Interviewer: The target is a DUF4240 domain-containing protein from Micromonosporaceae, possibly just one domain of it: MEQDAFWRLIGTMGAEPDDEAIERLADELATRPASEIVAFADQLAFALHALDTRAHARAARARGDWFLYVRCAAVCAGRATYEQILAEPKKLRRFALRDAEPLLSVAPNAYERSAGAGWHHESPVSYESGSNIAGWGGPHEADRLPLWLRLLAFVLRPFFRNRPDPDEG

The starting binder is a nanobody: EVQLVESGGGVVQPGGSLRLSCAASGSISGINLMAWYRQAPGKQRELVALIPSDGSTFSADSVKGRFTISRVNAKDTVYLQMNSLRPEDTALYYCYMRQRVGYTYTTYWGQGTLVTVSS

Predicted complex (target, then binder):
Amino acid sequence: MEQDAFWRLIGTMGAEPDDEAIERLADELATRPASEIVAFADQLAFALHALDTRAHARAARARGDWFLYVRCAAVCAGRATYEQILAEPKKLRRFALRDAEPLLSVAPNAYERSAGAGWHHESPVSYESGSNIAGWGGPHEADRLPLWLRLLAFVLRPFFRNRPDPDEG
Amino acid sequence: EVQLVESGGGVVQPGGSLRLSCAASGSISGINLMAWYRQAPGKQRELVALIPSDGSTFSADSVKGRFTISRVNAKDTVYLQMNSLRPEDTALYYCYMRQRVGYTYTTYWGQGTLVTVSS
Repeated sequence: MEQDAFWRLIGTMGAEPDDEAIERLADELATRPASEIVAFADQLAFALHALDTRAHARAARARGDWFLYVRCAAVCAGRATYEQILAEPKKLRRFALRDAEPLLSVAPNAYERSAGAGWHHESPVSYESGSNIAGWGGPHEADRLPLWLRLLAFVLRPFFRNRPDPDEG
Repeated sequence: EVQLVESGGGVVQPGGSLRLSCAASGSISGINLMAWYRQAPGKQRELVALIPSDGSTFSADSVKGRFTISRVNAKDTVYLQMNSLRPEDTALYYCYMRQRVGYTYTTYWGQGTLVTVSS
């Protein structure tokens, strides 16, 4: 699934989707081949990972799981708004009270409906808060790493990228 | 039929304190978010504070530094400690919990507890 197709699907929900709109997206995605469902999950993970930075967390005044849910709301707002927030972290502030956690369930639910199998896919990058080491270019409350460890993580970056996990749960 | 039951509302003077509590009427496995919302007469419901299962917290700017949210997982209970209360805090306060089981979400709302701040 290309970025344009990903953002067209996101756009079908409206900028402030309720749980019903998110559920309808899962139903639409479930009509597609499993490879497109997996690609949707990967595109979402890339978009969320790119927002996982100290500047974005500070703008939202959020951390941990709440920061993830706020980033989900920024993705739900659509491509134009997402790109503005990516370029200007302070614009994430207006989403600080928005919870869009159910967006994370769209691909898993679609996959289980379509393939009848459990969801075990792991995207090339993690969307978890703090996982984008480059975006946290210094210590934060939970990730105070010494410079030599940060430099080592940078050197080993290709080995730390989130990869699809073939393991079954 | 799980129901959320709020308590601790009442009438208090400006500058006073109240502690709201909310408990589920039965056991809910998988509560990943607990929150307090409020609605003043003629206004839309607004988020006051929240606490996901990882223990991170968030509070609206209007209450930051005055209100503290906490939870006791063993009792499926959430609290809101409200200090330095102001007349503009007068509202019906609602408990909110979100359950996640696998990739299925269920939301629960309380019926509300009234907080009145007046002299």

Where do they meet?

Designer: On a largely helical surface. Numbering each chain sequentially, the binder's CDR2 lies against the target's Arg63, Asp65, Trp66 and Leu97. CDR1 and CDR3 converge on the target's acidic Glu101, and CDR3 extends toward Pro108 and Trp119. All structures and binding effects here are predictions from computer models, not measurements.

Interviewer: What does the first step, proline 52 to tyrosine in the binder, do?

Designer: Predicted affinity is far lower. This CDR2 proline rests against the target's Asp65, and with tyrosine no reliable pose emerges. A bulky ring may not fit, or the loop may need proline's rigidity.

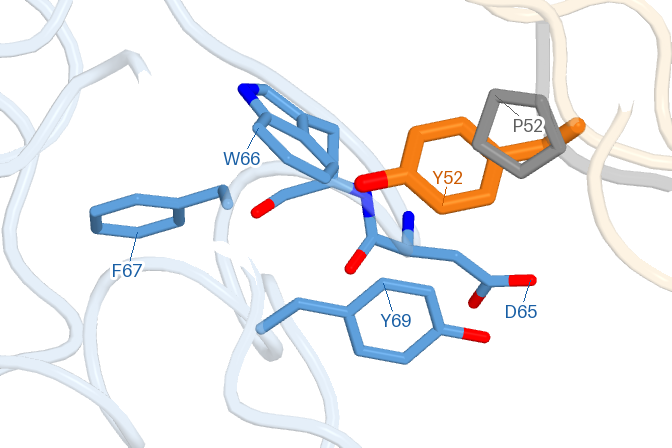
Proline 52 to tyrosine, overlaid on the earlier pose near target Asp65, Trp66 and Tyr69, with the old side chain gray, the new orange and target residues blue. Only one of the repeated predictions is pictured each time, with dashes for its possible hydrogen bonds; the discussion ignores those that don't recur across predictions.

Interviewer: And aspartate 54 to asparagine, in the same loop?

Designer: It is expected to hurt badly. Aspartate touches the target's Asp65 and hydrogen-bonds to its backbone. Asparagine removes a clash of like charges, yet yields no dependable complex, so the carboxylate may matter more than the repulsion.

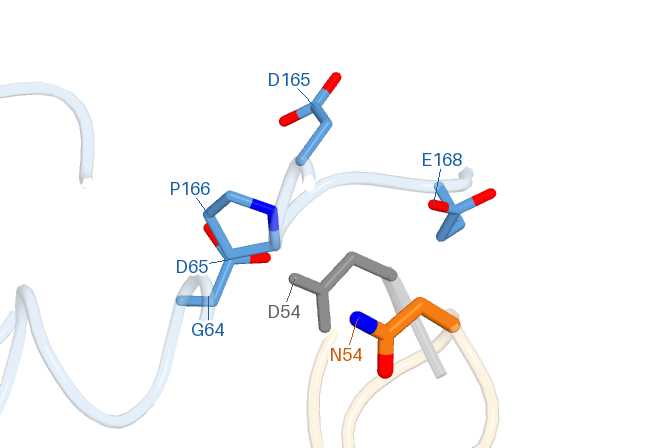
Aspartate 54 to asparagine, with target Gly64 and Asp65.

Interviewer: How about arginine 100 to lysine, in CDR3?

Designer: That outperforms in silico and becomes the baseline. Arginine only grazes the target's Glu101, while lysine, also positive, brushes Glu101 and Ser105. The binder's Tyr103 loses a backbone hydrogen bond to target Asn109, so the contacts don't explain the gain.

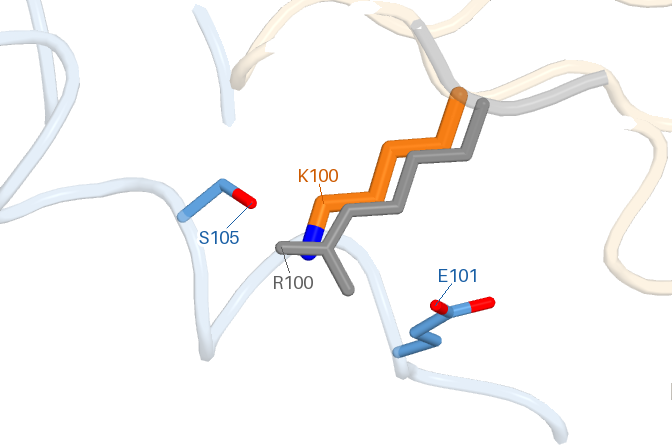
Arginine 100 to lysine, with target Glu101 and Ser105.

Interviewer: What happens with phenylalanine 58 to leucine?

Designer: We expect a much weaker binder. In CDR2, phenylalanine lies against the target's hydrophobic Trp66, Ala96 and Leu97. Leucine no longer reaches Ala96, and the binder's Tyr103 stops pressing on target Asn109. These small changes don't readily account for so large a drop.

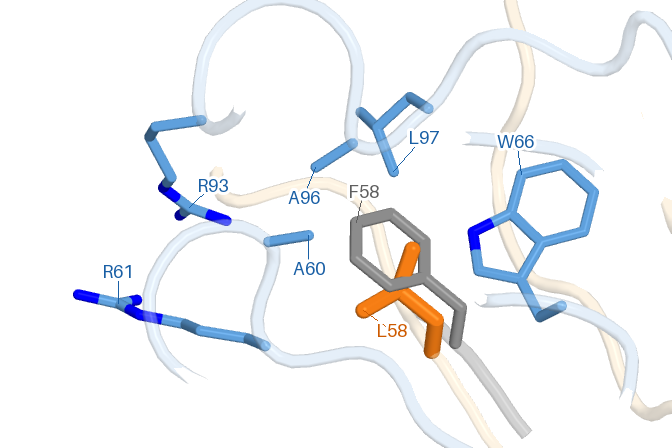
Phenylalanine 58 to leucine, with target Trp66, Ala96 and Leu97.

Interviewer: And tyrosine 103 to phenylalanine?

Designer: Predicted affinity is about the same, so tyrosine stays. Either ring at this CDR3 position sits against the target's Ser105, Pro108, Asn109, Glu112 and Trp119, suggesting that the hydroxyl adds little.

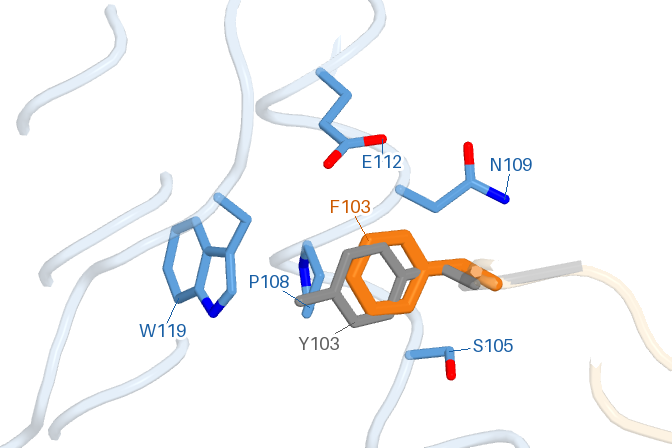
Tyrosine 103 to phenylalanine, with target Pro108, Asn109 and Trp119.

Interviewer: What of asparagine 32 to serine, in CDR1?

Designer: This is expected to help, and it joins Lys100 in the baseline. Serine keeps the hydrogen bond to the target's Glu101. The binder's Arg98 trades packing against Glu101 for packing against Pro102, and gains a salt bridge to target Asp19. Perhaps the shorter side chain lets its surroundings settle better.

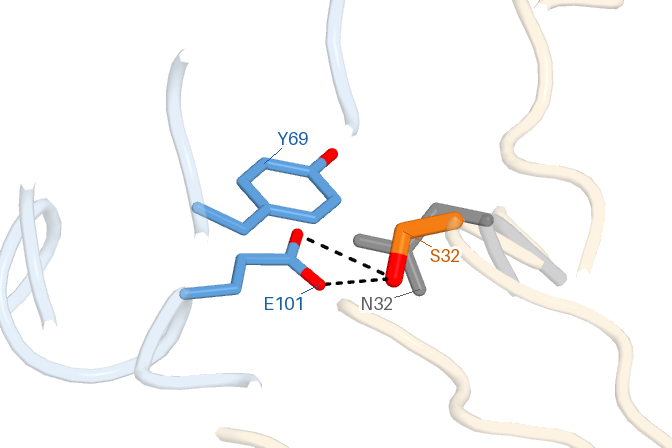
Asparagine 32 to serine, with target Tyr69 and Glu101.

Interviewer: How does tyrosine 103 to lysine fare?

Designer: It underperforms heavily in silico. Tyrosine covers the patch around the target's Pro108 and Trp119, whereas the lysine variant has no trustworthy pose. A flexible, charged chain probably cannot replace a flat ring there, even with the target's Glu112 nearby.

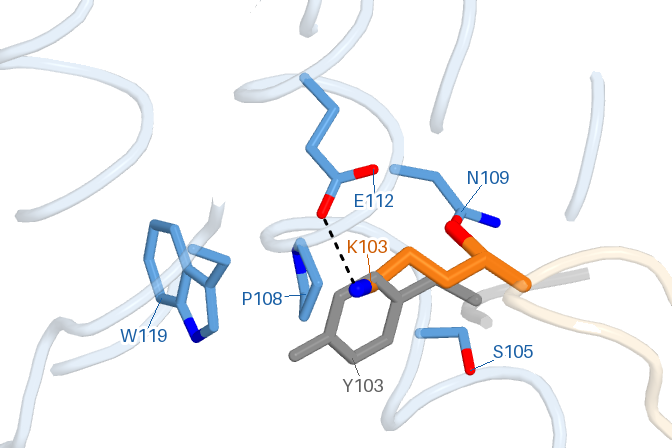
Tyrosine 103 to lysine, with target Pro108, Glu112 and Trp119.

Interviewer: And aspartate 54 to tyrosine?

Designer: Expect a far weaker binder. Aspartate's hydrogen bond to the backbone of target Asp65 gives way to an uncertain pose. Since the similarly sized asparagine also fares poorly, bulk is unlikely to be the whole reason.

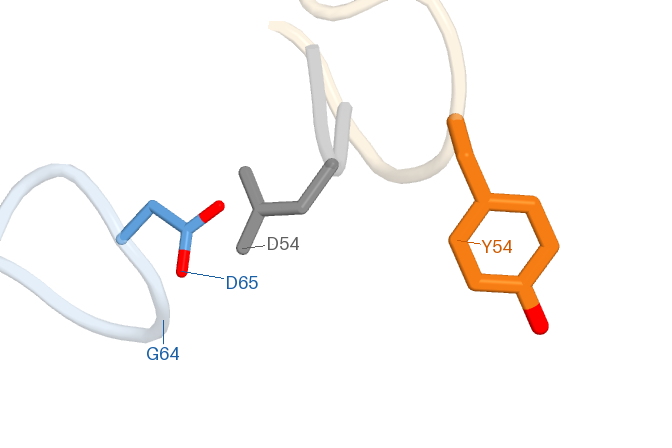
Aspartate 54 to tyrosine, with target Gly64 and Asp65.

Interviewer: What about serine 32 to aspartate?

Designer: Predicted affinity falls sharply. A hydrogen bond to the target's Glu101 is replaced by a negative charge facing it, which probably repels. The binder's Arg98 also loses target Asp19 and Pro102, and its Ser56 loses a hydrogen bond to target Arg63. New contacts, including a salt bridge from binder Lys100 to Glu101, don't compensate.

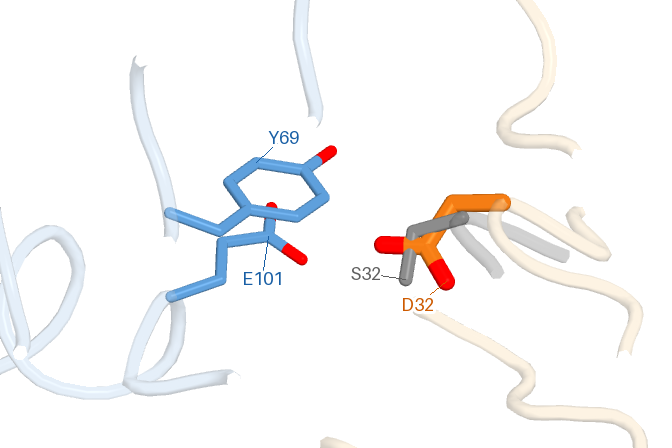
Serine 32 to aspartate, with target Tyr69 and Glu101.

Interviewer: Next is aspartate 54 to glutamine.

Designer: That substitution is expected to hurt greatly. Glutamine is polar but longer and neutral, and no convincing pose results. All the replacements here lack the short carboxylate, which may be what suits the backbone of the target's Asp65.

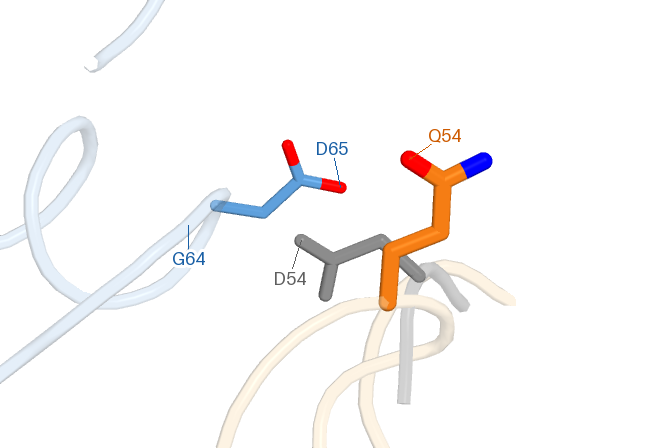
Aspartate 54 to glutamine, with target Gly64 and Asp65.

Interviewer: And phenylalanine 58 to tryptophan?

Designer: It roughly ties the baseline in silico and isn't kept. The larger ring retains the target's Trp66 and Leu97 but misses Ala96. Leucine misses it too, so losing Ala96 can't by itself explain leucine's result.

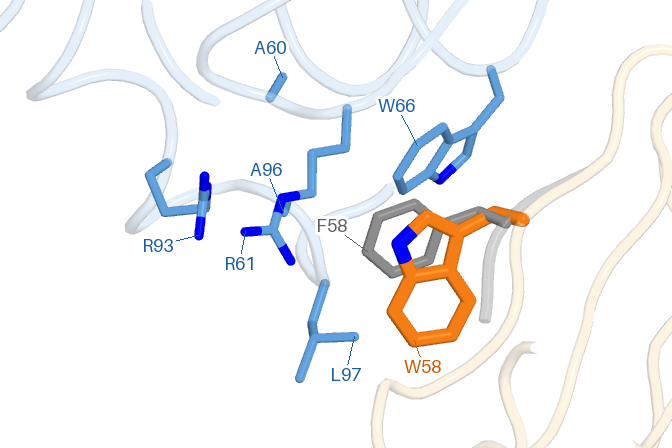
Phenylalanine 58 to tryptophan, with target Trp66, Ala96 and Leu97.

Interviewer: What does tyrosine 103 to glycine do?

Designer: It leaves predicted affinity much lower. The ring's packing from target Ser105 to Trp119 vanishes, with only a backbone hydrogen bond to Asn109 in its place. The binder's Arg98 also loses its salt bridge to target Asp19. Alongside phenylalanine and lysine, this points to a need for an aromatic ring.

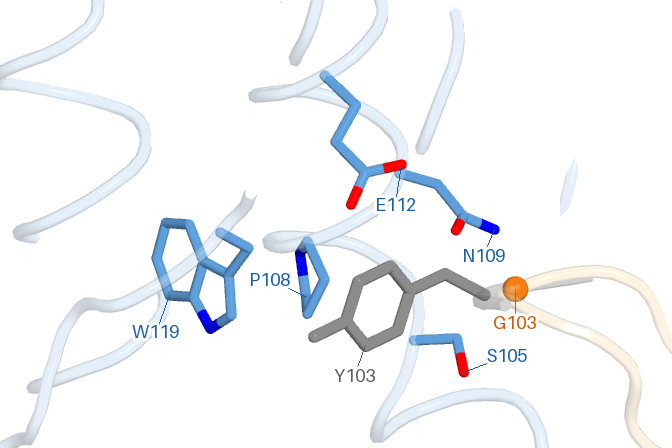
Tyrosine 103 to glycine, with target Pro108, Asn109 and Trp119.

Interviewer: How about serine 56 to tryptophan, in CDR2?

Designer: No real change is expected, and serine remains. Tryptophan still leans on the target's Arg63 but gives up the hydrogen bond to its backbone. Elsewhere, binder Phe58 gains target Arg61, binder Pro52 loses target Tyr69, and binder Lys64 is no longer close to the like-charged Arg61. These effects may cancel.

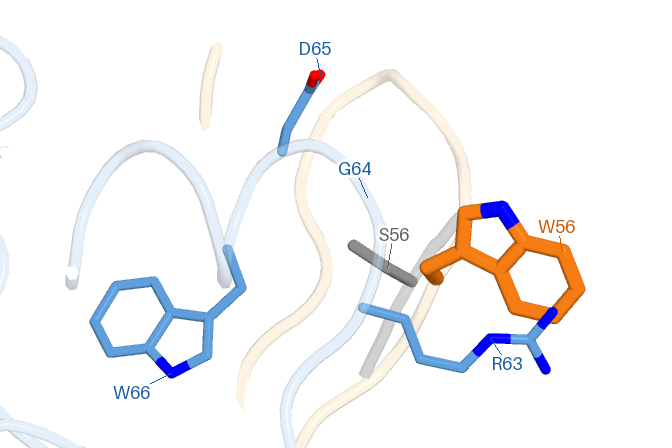
Serine 56 to tryptophan, with target Arg63 and Trp66.

Interviewer: And phenylalanine 58 to leucine, now with Ser32 in the baseline?

Designer: It underperforms in silico again, though less severely. Leucine keeps the target's Trp66 and Leu97 without Ala96, while binder Tyr103 gains a backbone hydrogen bond to target Asn109. The contacts still offer no clear cause.

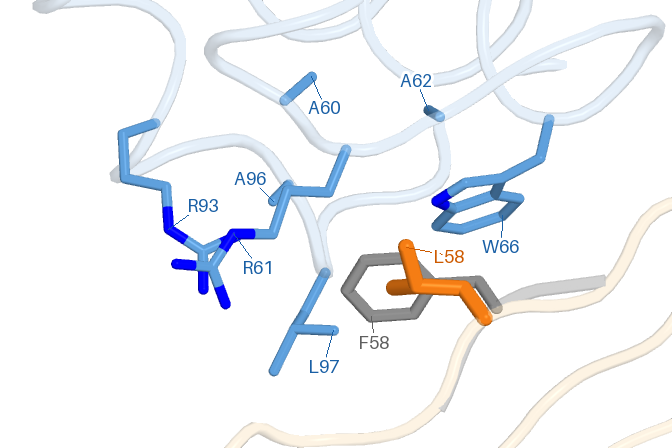
Phenylalanine 58 to leucine, with target Trp66, Ala96 and Leu97.

Interviewer: What about phenylalanine 58 to alanine?

Designer: This is expected to be a stronger binder, and it becomes the baseline. Alanine touches only the target's Trp66, but the binder's Gly55 and Ser56 gain hydrogen bonds to target Arg63 and the Trp66 backbone, respectively. Binder Arg98 lets go of Asp19 and Pro102 and settles against Glu101 again. Possibly a tiny side chain lets CDR2 draw closer, while rings compensate with broad packing and leucine offers neither advantage.

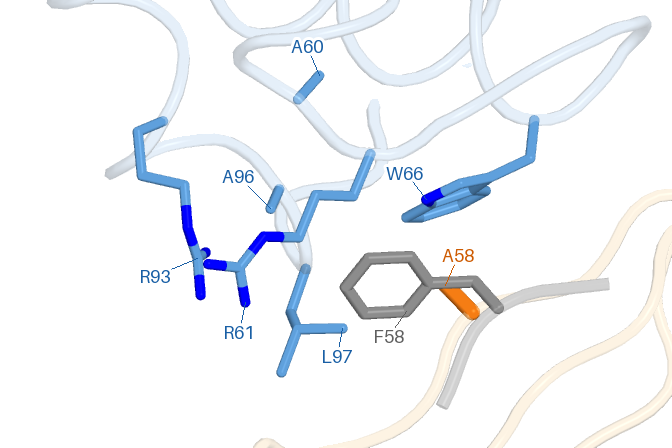
Phenylalanine 58 to alanine, with target Trp66, Ala96 and Leu97.

Interviewer: Which design is best overall?

Designer: The one combining arginine 100 to lysine, asparagine 32 to serine and phenylalanine 58 to alanine. Its interface is modelled with confidence, and its predicted affinity is far higher than at the start.

Its sequence is: EVQLVESGGGVVQPGGSLRLSCAASGSISGISLMAWYRQAPGKQRELVALIPSDGSTASADSVKGRFTISRVNAKDTVYLQMNSLRPEDTALYYCYMRQKVGYTYTTYWGQGTLVTVSS

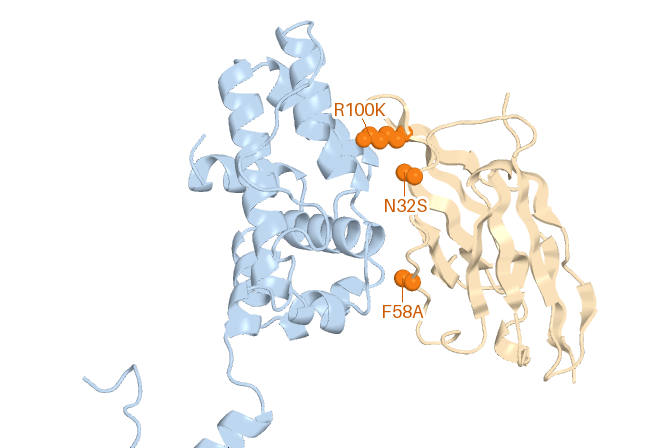
The whole final complex, with the target pale blue, the binder pale orange and the substituted side chains as orange spheres.

Interviewer: So what does this target want from a binder?

Designer: Along the target's Arg63 to Trp66, the predictions favor a close-fitting CDR2, with Pro52, Asp54 and hydrogen bonds from Gly55 and Ser56, although tryptophan is tolerated at 56. Alanine does best at binder position 58, ahead of the aromatics.

At the target's Glu101, they favor a small, neutral hydrogen-bonding residue at binder position 32, with Arg98 forming salt bridges to Asp99 and Glu101, and lysine over arginine at 100. The target's Pro108 and Trp119 call for tyrosine or phenylalanine at binder position 103.

On the binder, the predictions argue against tyrosine at 52, leucine at 58, negative charge at 32, losing the ring at 103, and replacing Asp54 merely because it sits beside another acid.